Edits to a minibinder directed at the hydrolase TatD

A tryptophan in a surface loop marks the site considered here on the hydrolase TatD from Gammaproteobacteria. Around it lie histidines, hydrophobic side chains and charges of both signs, and facing it is a helical minibinder of 91 residues. All structures and effects on binding are computed rather than measured, and they may be mistaken.

Target sequence: MIDSHCHLDCIDVSQREGGIQSVLDLAHHHGVDRMLCISITLANDAPRRLAKAYDPVWATVGIHPCHAHEEPGVTVETLLELAQADSVIALGETGLDGYHDPVTDVQRESFIAHLEAGKRADLPIVVHTRDAREETIDLIKAHGSTEVAGVLHCFTESWEMAERAIDLGYYISMSGIVSFPKATNVHEVCQKIPADRLLIETDAPWLAPVPYRGKTNEPAFVSHVAEAVATLRGTTPEAIAEQTTENFYRLFRAAQS

Starting binder sequence: MEVIEKMKELLEKLKEMGVVNEELFKKLEYLIQEYPKNNSKYQLEIINEFQEALYELYEYHKENHGDDDDTKEFKELIDEFDEAMYEQYIL

Predicted complex (target, then binder):
């Protein structure tokens, strides 16, 4: 199976013999053979360096909305240039976050640049969205492509928003939150997502799924996200792993080459 | 503010329940002291370490007391804390 969203460069491996390789070895032992390492800023190229150094790892290029003020004025041309490496299969993390403060124009401009770049490069968009439901959908409609599409990662918003994104060609990803006993809204969304639009992720090093609450999260633990999703949907973890792997390669076409 | 208040409230409740482990309580108290001194990146790491220490303390308590009413209440407190914290982790 594939972890569709992790911050592999943010995992503290200082106490692990073998460093990042030990993380990848444990993932492989748990049947997690590939992972997508997500960019937070353009200035930190660790995702691309990890993808170059380690065979199981793909990378994105992008600017997280909460960091957009650190890198204002990003251009489509800059994103396209950085995304030329073979291990880069998507643009992101990008989007809108209105949780702590209102959405800013810098966030909107950055998100638009990523959407337009993805359309030009045939690269899907990894979207972060919080407390910005209508505007996220409106900008995807205006600047994105239904053929290129993308994913709403670590989805915690409404089914109505998820349904609108799916109608625009988007995928919806479940994180370790889906395993939390009291995340009832996320459980309900998980049960409603069409099988061919579902992805799974860790968002490591954060959000460790049950039974690893209180542990540093890592790609190996996406197997427990698959278990939680399987229980909620009345199927097997193996069926979730197979379907979400198929969905990953359908969305992230550059991963097939 | 809200995170630090929840950490302090949880620790006080565990003391009232008679949960004991000198080493783990010192670690939890240390993490509470460090939280407001750090930027947002390190604050996320501190929350994760706090949760890790909580689960270790829970397993220690359960090992010594079994699955009694206090052990069940401790688990409910962890689940409530985890639910309150997940919004801090979404990246």
């Amino acid at each position: 199976m594939i972890d569709s969203h992790c911050h592999l460069d943010c995992i503290d491996v200082s106490q692990r013999e073998g460093g990042i390789q030990s993380v990848l070895d444990l993932a492989h032992h748990h049947g997690v053979d590939r992972m997508l390492c997500i960019s937070i800023t353009l200035a930190n190229d660790a995702p691309r360096r990890l993808a170059k150094a380690y065979d199981p790892v793909w990378a994105t290029v992008g600017i997280h909305p909460c960091h957009a003020h650190e890198e204002p004025g990003v251009t489509v041309e800059t994103l396209l240039e950085l995304a030329q490496a073979d291990s880069v299969i998507a643009l992101g993390e990008t989007g809108l976050d209105g949780y702590h403060d209102p959405v800013t124009d810098v966030q909107r401009e950055s998100f638009i640049a990523h959407l337009e770049a993805g359309k030009r490069a045939d690269l899907p968009i990894v979207v972060h969205t919080r407390d910005a439901r209508e505007e996220t959908i409106d900008l995807i409609k205006a600047h994105g492509s239904t053929e290129v599409a993308g994913v709403l990662h670590c989805f915690t918003e409404s089914w109505e928003m998820a349904e609108r994104a799916i109608d625009l060609g988007y995928y919806i990803s479940m994180s370790g939150i889906v395993s939390f006993p009291k995340a009832t809204n996320v459980h309900e969304v998980c049960q409603k997502i069409p099988a061919d639009r579902l992805l799974i992720e860790t968002d490591a090093p954060w959000l460790a799924p049950v039974p690893y609450r209180g542990k540093t999260n890592e790609p190996a633990f996406v197997s427990h996200v698959a278990e939680a999703v399987a229980t909620l949907r009345g199927t097997t973890p193996e069926a979730i792993a197979e379907q979400t792997t198929e969905n990953f390669y359908r969305l992230f076409r550059a991963a097939q080459s | 503010m809200e995170v630090i208040e929840k950490m302090k409230e949880l620790l006080e409740k565990l003391k009232e329940m008679g949960v004991v482990n000198e080493e783990l309580f010192k670690k939890l108290e240390y993490l509470i002291q460090e939280y407001p001194k750090n930027n947002s990146k390190y604050q996320l790491e501190i929350i994760n370490e706090f949760q890790e220490a909580l689960y270790e303390l829970y397993e220690y308590h359960k090992e010594n007391h079994g699955d009694d009413d206090d052990t069940k209440e401790f688990k409910e407190l962890i689940d409530e804390f985890d639910e309150a914290m997940y919004e801090q982790y979404i990246l």

In the starting model, the binder's fourth helix and short C-terminal tail make most of the contacts, with the third helix alongside. Each mutant is made from the best design so far and compared with it.

1. For the binder carrying D82N, E83M and I90F, the predicted association is disfavored relative to the starting design. The edits remove the fourth helix's salt bridge from Asp82 to the target's Arg213, replace Glu83 beside the target's Lys182, and enlarge tail residue Ile90, which lay against the target's Arg130, Cys154 and Ile177. The mutant cannot be placed reliably, so its new contacts are unknown.

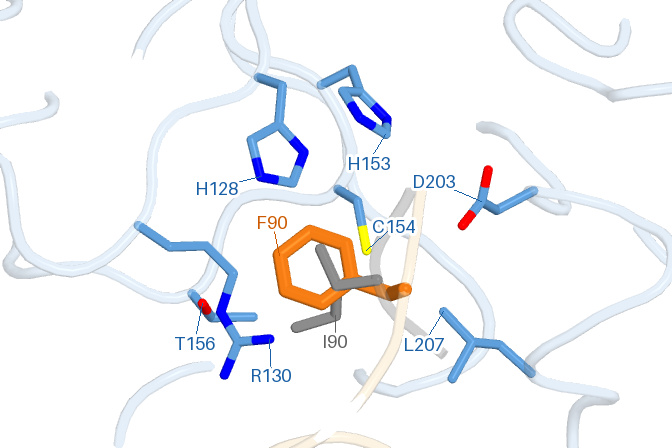
I90F near the target's Arg130, Cys154 and Thr156, with the old side chain gray, the new one orange and target residues blue. Throughout, dashed lines are the polar contacts of just the one model drawn; some don't hold up in repeat predictions, and the text doesn't count them.

2. Predicted affinity following N48E and Y86R turns out lower. Asn48, in the third helix, only grazed the target, whereas Tyr86, in the fourth, rested on the target's Ile177 and Phe180. No dependable binding geometry emerges, but a charged arginine plausibly suits that hydrophobic patch less than a ring does.

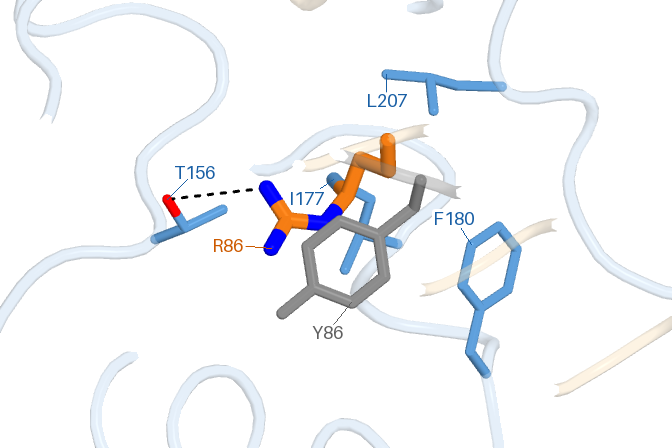
Y86R beside the target's Ile177 and Phe180.

3. The modeled complex suggests that D79E with D82A loosens binding. The first edit lengthens an acid that just reached the target's Pro181, and the second removes the carboxylate paired with its Arg213. The lost charge pair is the likelier cost, although the mutant's position is uncertain.

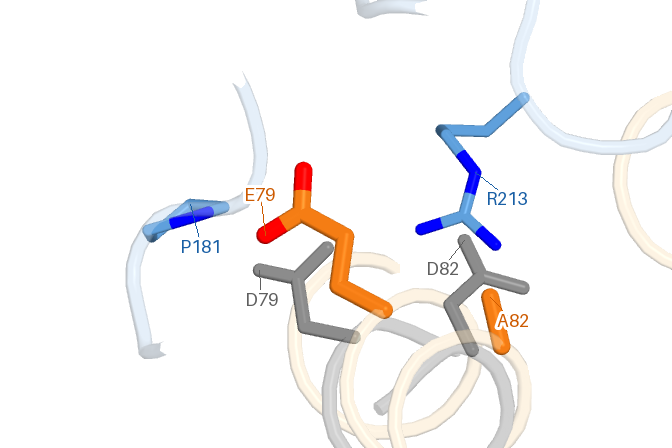
D82A and D79E with the target's Pro181 and Arg213.

4. With N48Q and D82K, the computed complex seems more loosely bound. Glutamine keeps the amide of the binder's Asn48, but lysine reverses the charge facing the target's Arg213. Repulsion is a reasonable inference, though no trustworthy arrangement is available to show it.

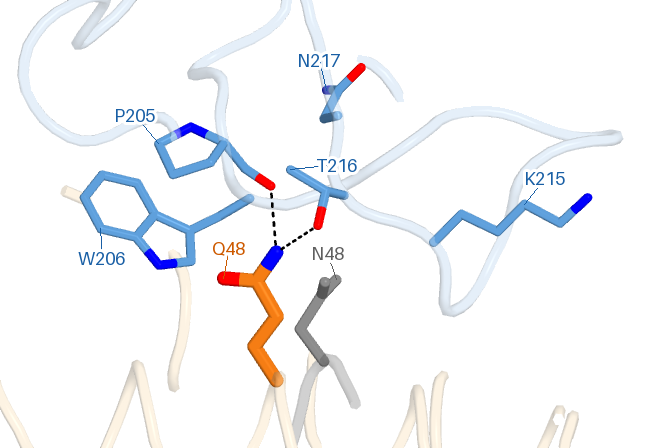
N48Q near the target's Trp206, Lys215 and Thr216.

5. The binder carrying L44W and Y89N is disfavored in the prediction. Leu44, in the third helix, brushed the target's Trp206, while Tyr89, in the fourth, covered both that ring and the target's Leu207. The model settles on no clear placement. Tryptophan may crowd the first position, and asparagine offers little hydrophobic surface at the second.

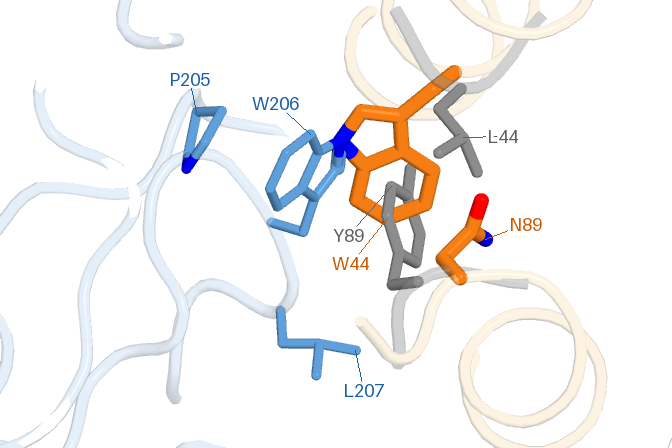
Y89N and L44W around the target's Trp206 and Leu207.

6. Affinity following Y55W and D82G is computed to be lower. The binder's Tyr55 and Asp82 both met the target's Arg213, one by packing and the other also by charge. Glycine gives up the salt bridge and may weaken the helix, but the docking is too uncertain to show how the larger ring fits.

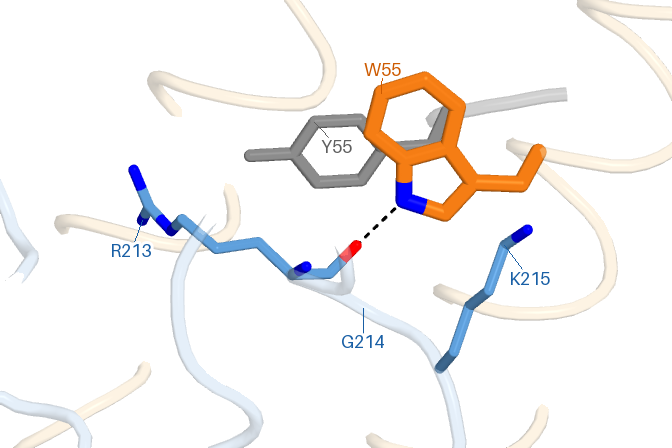
Y55W next to the target's Arg213 and Gly214.

7. Modeling suggests that D82R, E87Y and L91G together loosen binding. The binder loses the acids that paired with the target's Arg213 and Arg130, along with the terminal leucine side chain that lay against the target's His64 and Trp206. Any of these losses could matter, and the new contacts cannot be assigned.

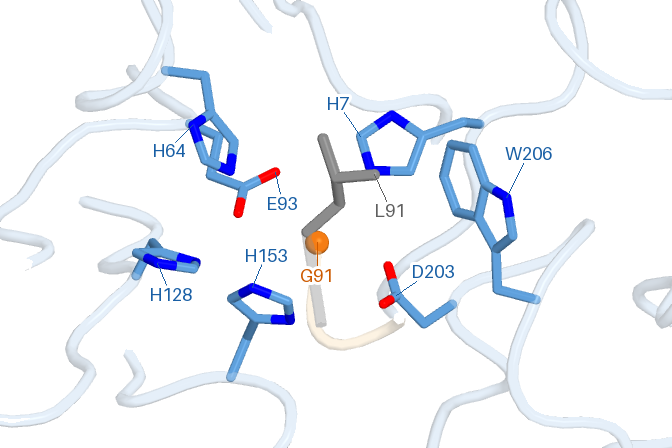
L91G near the target's His64, Asp203 and Trp206.

8. With Y89D and L91D, the predicted complex seems less tightly bound. Carboxylates replace side chains that lay on the target's Trp206, and the binder's Asp91 would probably sit near the target's Asp203. The binding mode is unresolved, but burying charge here is likely to be costly. The starting design remains the best design so far.

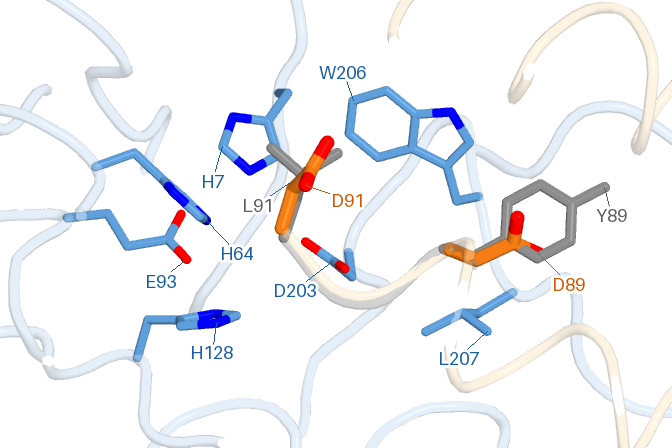
L91D and Y89D with the target's Asp203, Trp206 and Leu207.

9. For the binder carrying L44V and K75M, the predicted association is strongly favored. Val44 sits against the target's Trp206, which leucine only brushed, while binder position 75 has no lasting contact before or after. The binder's Lys41, Asn48 and Asp82 gain contacts with the target's His67, Trp206 and Phe180, respectively. Meanwhile the binder's Glu87 loses the target's Tyr99 and its salt bridge to Arg130, and the binder's Tyr89 leaves the tryptophan. The smaller valine may let the third helix settle closer, although an indirect effect of methionine cannot be excluded. Both edits are carried forward.

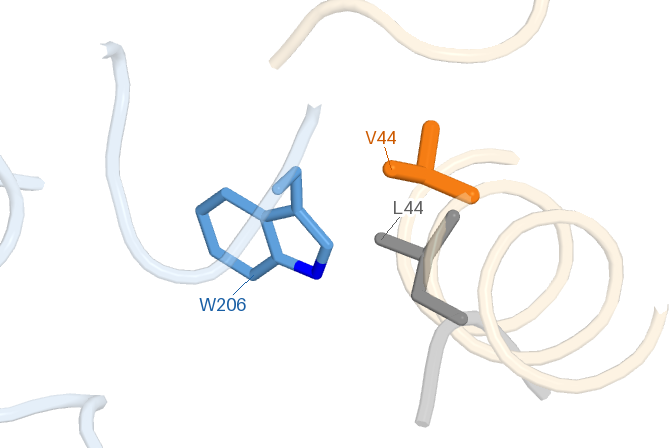
L44V beside the target's Trp206.

10. Predicted affinity following E87R and Q88G turns out higher. The binder's Glu87 sat close to the target's acidic Asp131 and Glu157. Arginine forms salt bridges with both and keeps the backbone hydrogen bond to the target's Arg130, though it also nears the like-charged Arg133. Gly88 gives up glutamine's hydrogen bond and packing with the target's Tyr99, and the binder's Ile90 gains contact with the target's Thr156. Turning repulsion into attraction probably outweighs the losses, and both edits are retained.

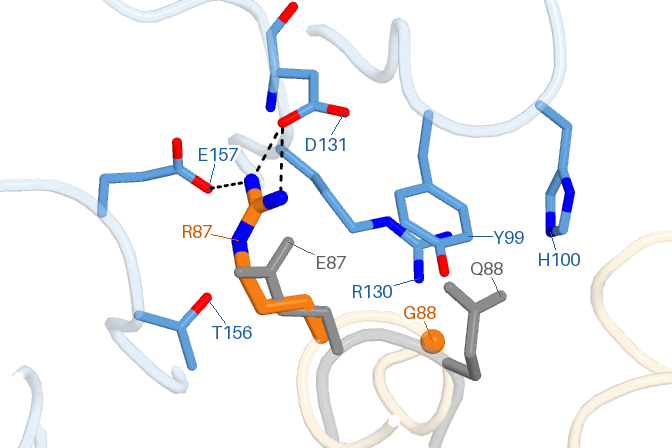
E87R and Q88G among the target's Tyr99, Arg130, Asp131 and Glu157.

11. The modeled complex suggests that S40Y with N48A loosens binding. In the third helix, Tyr40 presses on the target's Cys66 and His100, which serine hardly reached, and hydrogen bonds to its Arg130. Ala48, however, largely loses the target's Trp206, and the binder's Tyr89 and Ile90 part from the target's Phe180 and Thr156. The added contacts apparently fail to repay these losses.

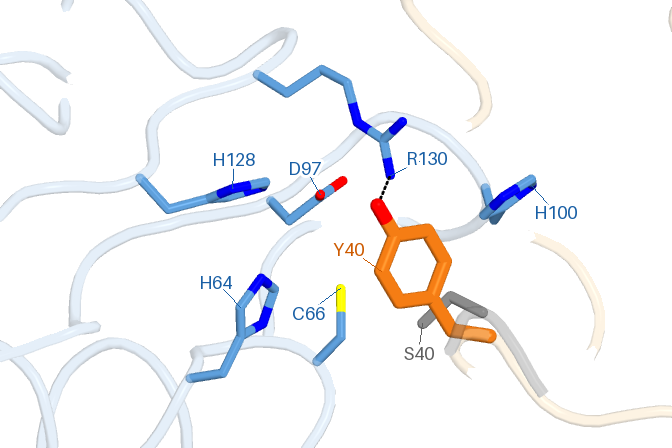
S40Y near the target's Cys66, His100 and Arg130.

12. With R87F, Y89K and L91F, the computed complex seems far more loosely bound. Phe87 cannot pair with the target's acids, Lys89 brings charge to a position that faced the target's Phe180 and Leu207, and Phe91 adds bulk beside its His64 and Trp206. No credible placement is found, and the causes cannot be separated.

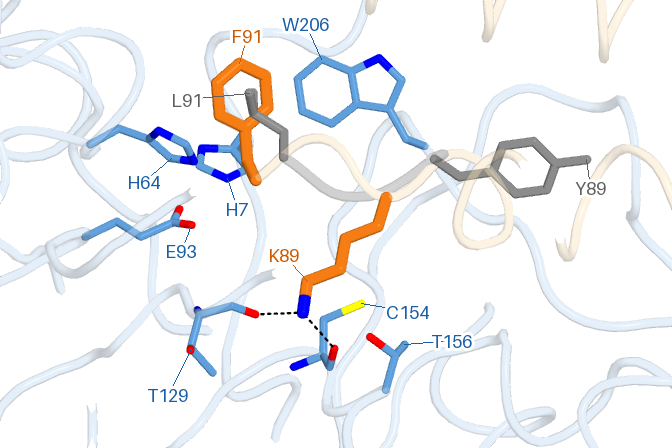
L91F and Y89K with the target's His64, Cys154 and Trp206.

13. For the binder carrying Y35H, Y55D and Y89E, the predicted association is strongly disfavored. His35, in the second helix, loses a faint contact with the target's His100. Asp55 leaves the target's Arg213 and Gly214 for a salt bridge with its Lys182, and Glu89 trades the target's Phe180 for Trp206 and a hydrogen bond to the Leu207 backbone. The binder shifts, drawing its Val44 and Asn48 off the tryptophan. The new polar contacts seem a poor substitute for the aromatic packing.

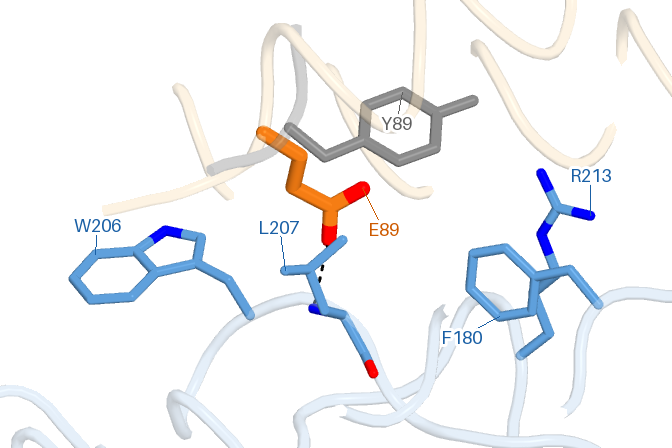
Y89E among the target's Phe180, Trp206 and Leu207.

14. Computed affinity following S40P, E52N and R87Y turns out lower. Pro40 meets the target's His100, and Asn52 keeps the contact with its Gly214. Tyr87 lies along the target's Tyr99, Arg130 and Thr156 but forfeits the salt bridges to Asp131 and Glu157. That loss may explain the outcome, as may a proline in the third helix.

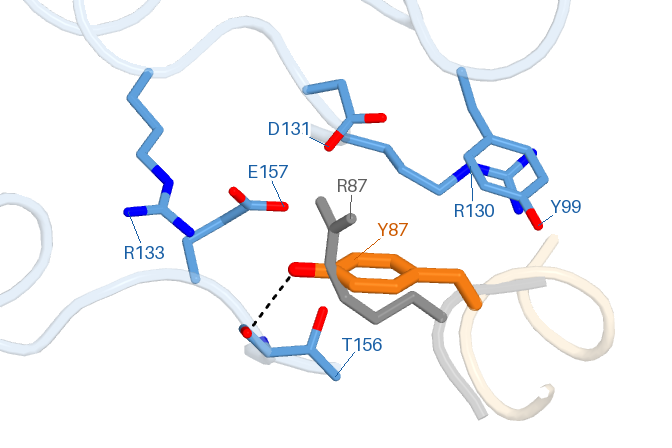
R87Y near the target's Tyr99, Arg130, Asp131 and Glu157.

15. The model suggests that R87Q with Y89L greatly loosens binding. Neutral Gln87 loses the salt bridges and backbone hydrogen bond, and Leu89 leaves the target's Phe180 and only skims its Leu207. The binder's Tyr86 also loses the target's Val186. A new salt bridge from the binder's Asp79 to the target's Arg213 does not appear to compensate, and hydrophobicity alone may be insufficient at position 89.

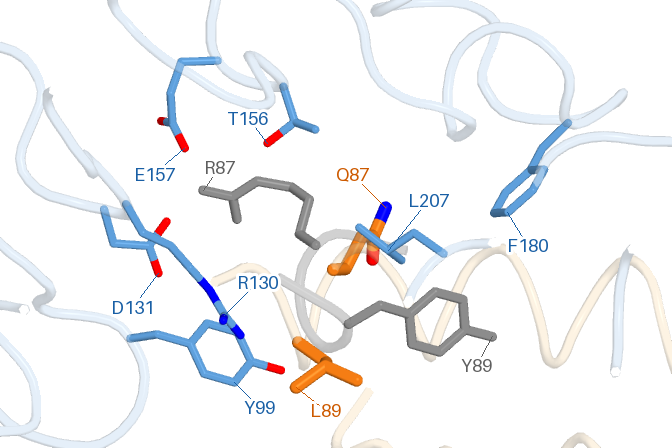
R87Q and Y89L with the target's Asp131, Glu157, Phe180 and Leu207.

16. With Y42E, I90M and L91P, the predicted complex seems more tightly bound. Met90 keeps the target's Cys154 and exchanges its Thr156 and Ile177 for packing and a backbone hydrogen bond with Arg130. Pro91 stays on the target's Trp206, drops its Ile40, and makes a backbone hydrogen bond to His64 instead of His153. Binder position 42 has no stable contact, but neighboring Lys41 gains a salt bridge with the target's Glu70, while the binder's Asn48 leaves the tryptophan. A flexible methionine and a rigid proline may seat the tail better, though no edit is isolated. All three are kept.

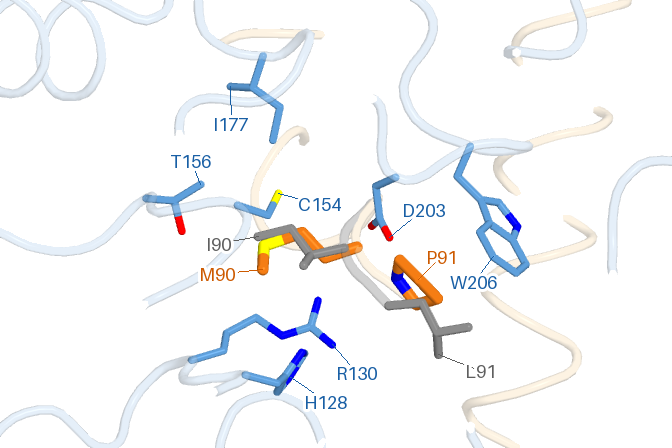
I90M and L91P among the target's Arg130, Cys154 and Trp206.

This last mutant is the best overall and is predicted to bind far better than the start. It carries Y42E, L44V, K75M, E87R, Q88G, I90M and L91P.

Final binder sequence: MEVIEKMKELLEKLKEMGVVNEELFKKLEYLIQEYPKNNSKEQVEIINEFQEALYELYEYHKENHGDDDDTKEFMELIDEFDEAMYRGYMP

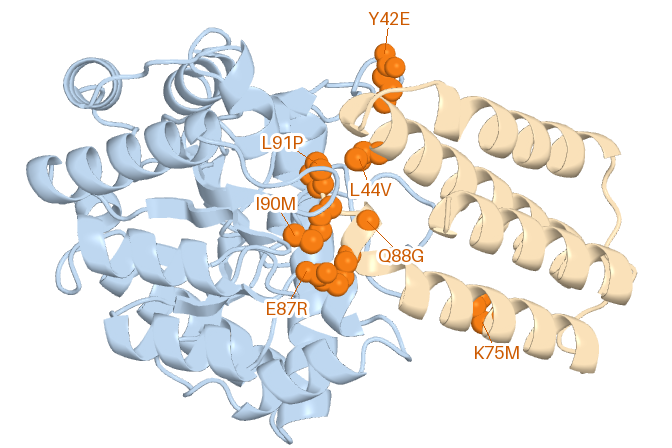
The final complex, with the target pale blue, the binder pale orange and side chains that differ from the start as orange spheres.

The predictions favor a binder whose fourth helix and tail match both the hydrophobic and the charged parts of this site. Tyrosines at binder positions 86 and 89 cover the target's Ile177, Phe180, Val186 and Leu207. Arginine at 87 complements the target's Asp131 and Glu157, aspartate at 82 pairs with its Arg213, and glutamates at 76 and 80 pair with its Lys182. In the tail, methionine followed by proline combines nonpolar contact with backbone hydrogen bonds to the target's Arg130 and His64.

On the third helix, the models favor Lys41 facing the target's His67 and Glu70, and Tyr55 against its Arg213. Valine at 44 accompanies a large predicted gain, although its contact with the target's Trp206 is not evident in the final complex. The predictions argue against removing the acid at 82, replacing the tyrosines at 55, 86 or 89, making 87 neutral, or putting phenylalanine or aspartate in the tail. Because every mutant combines edits, these preferences remain inferences about individual positions.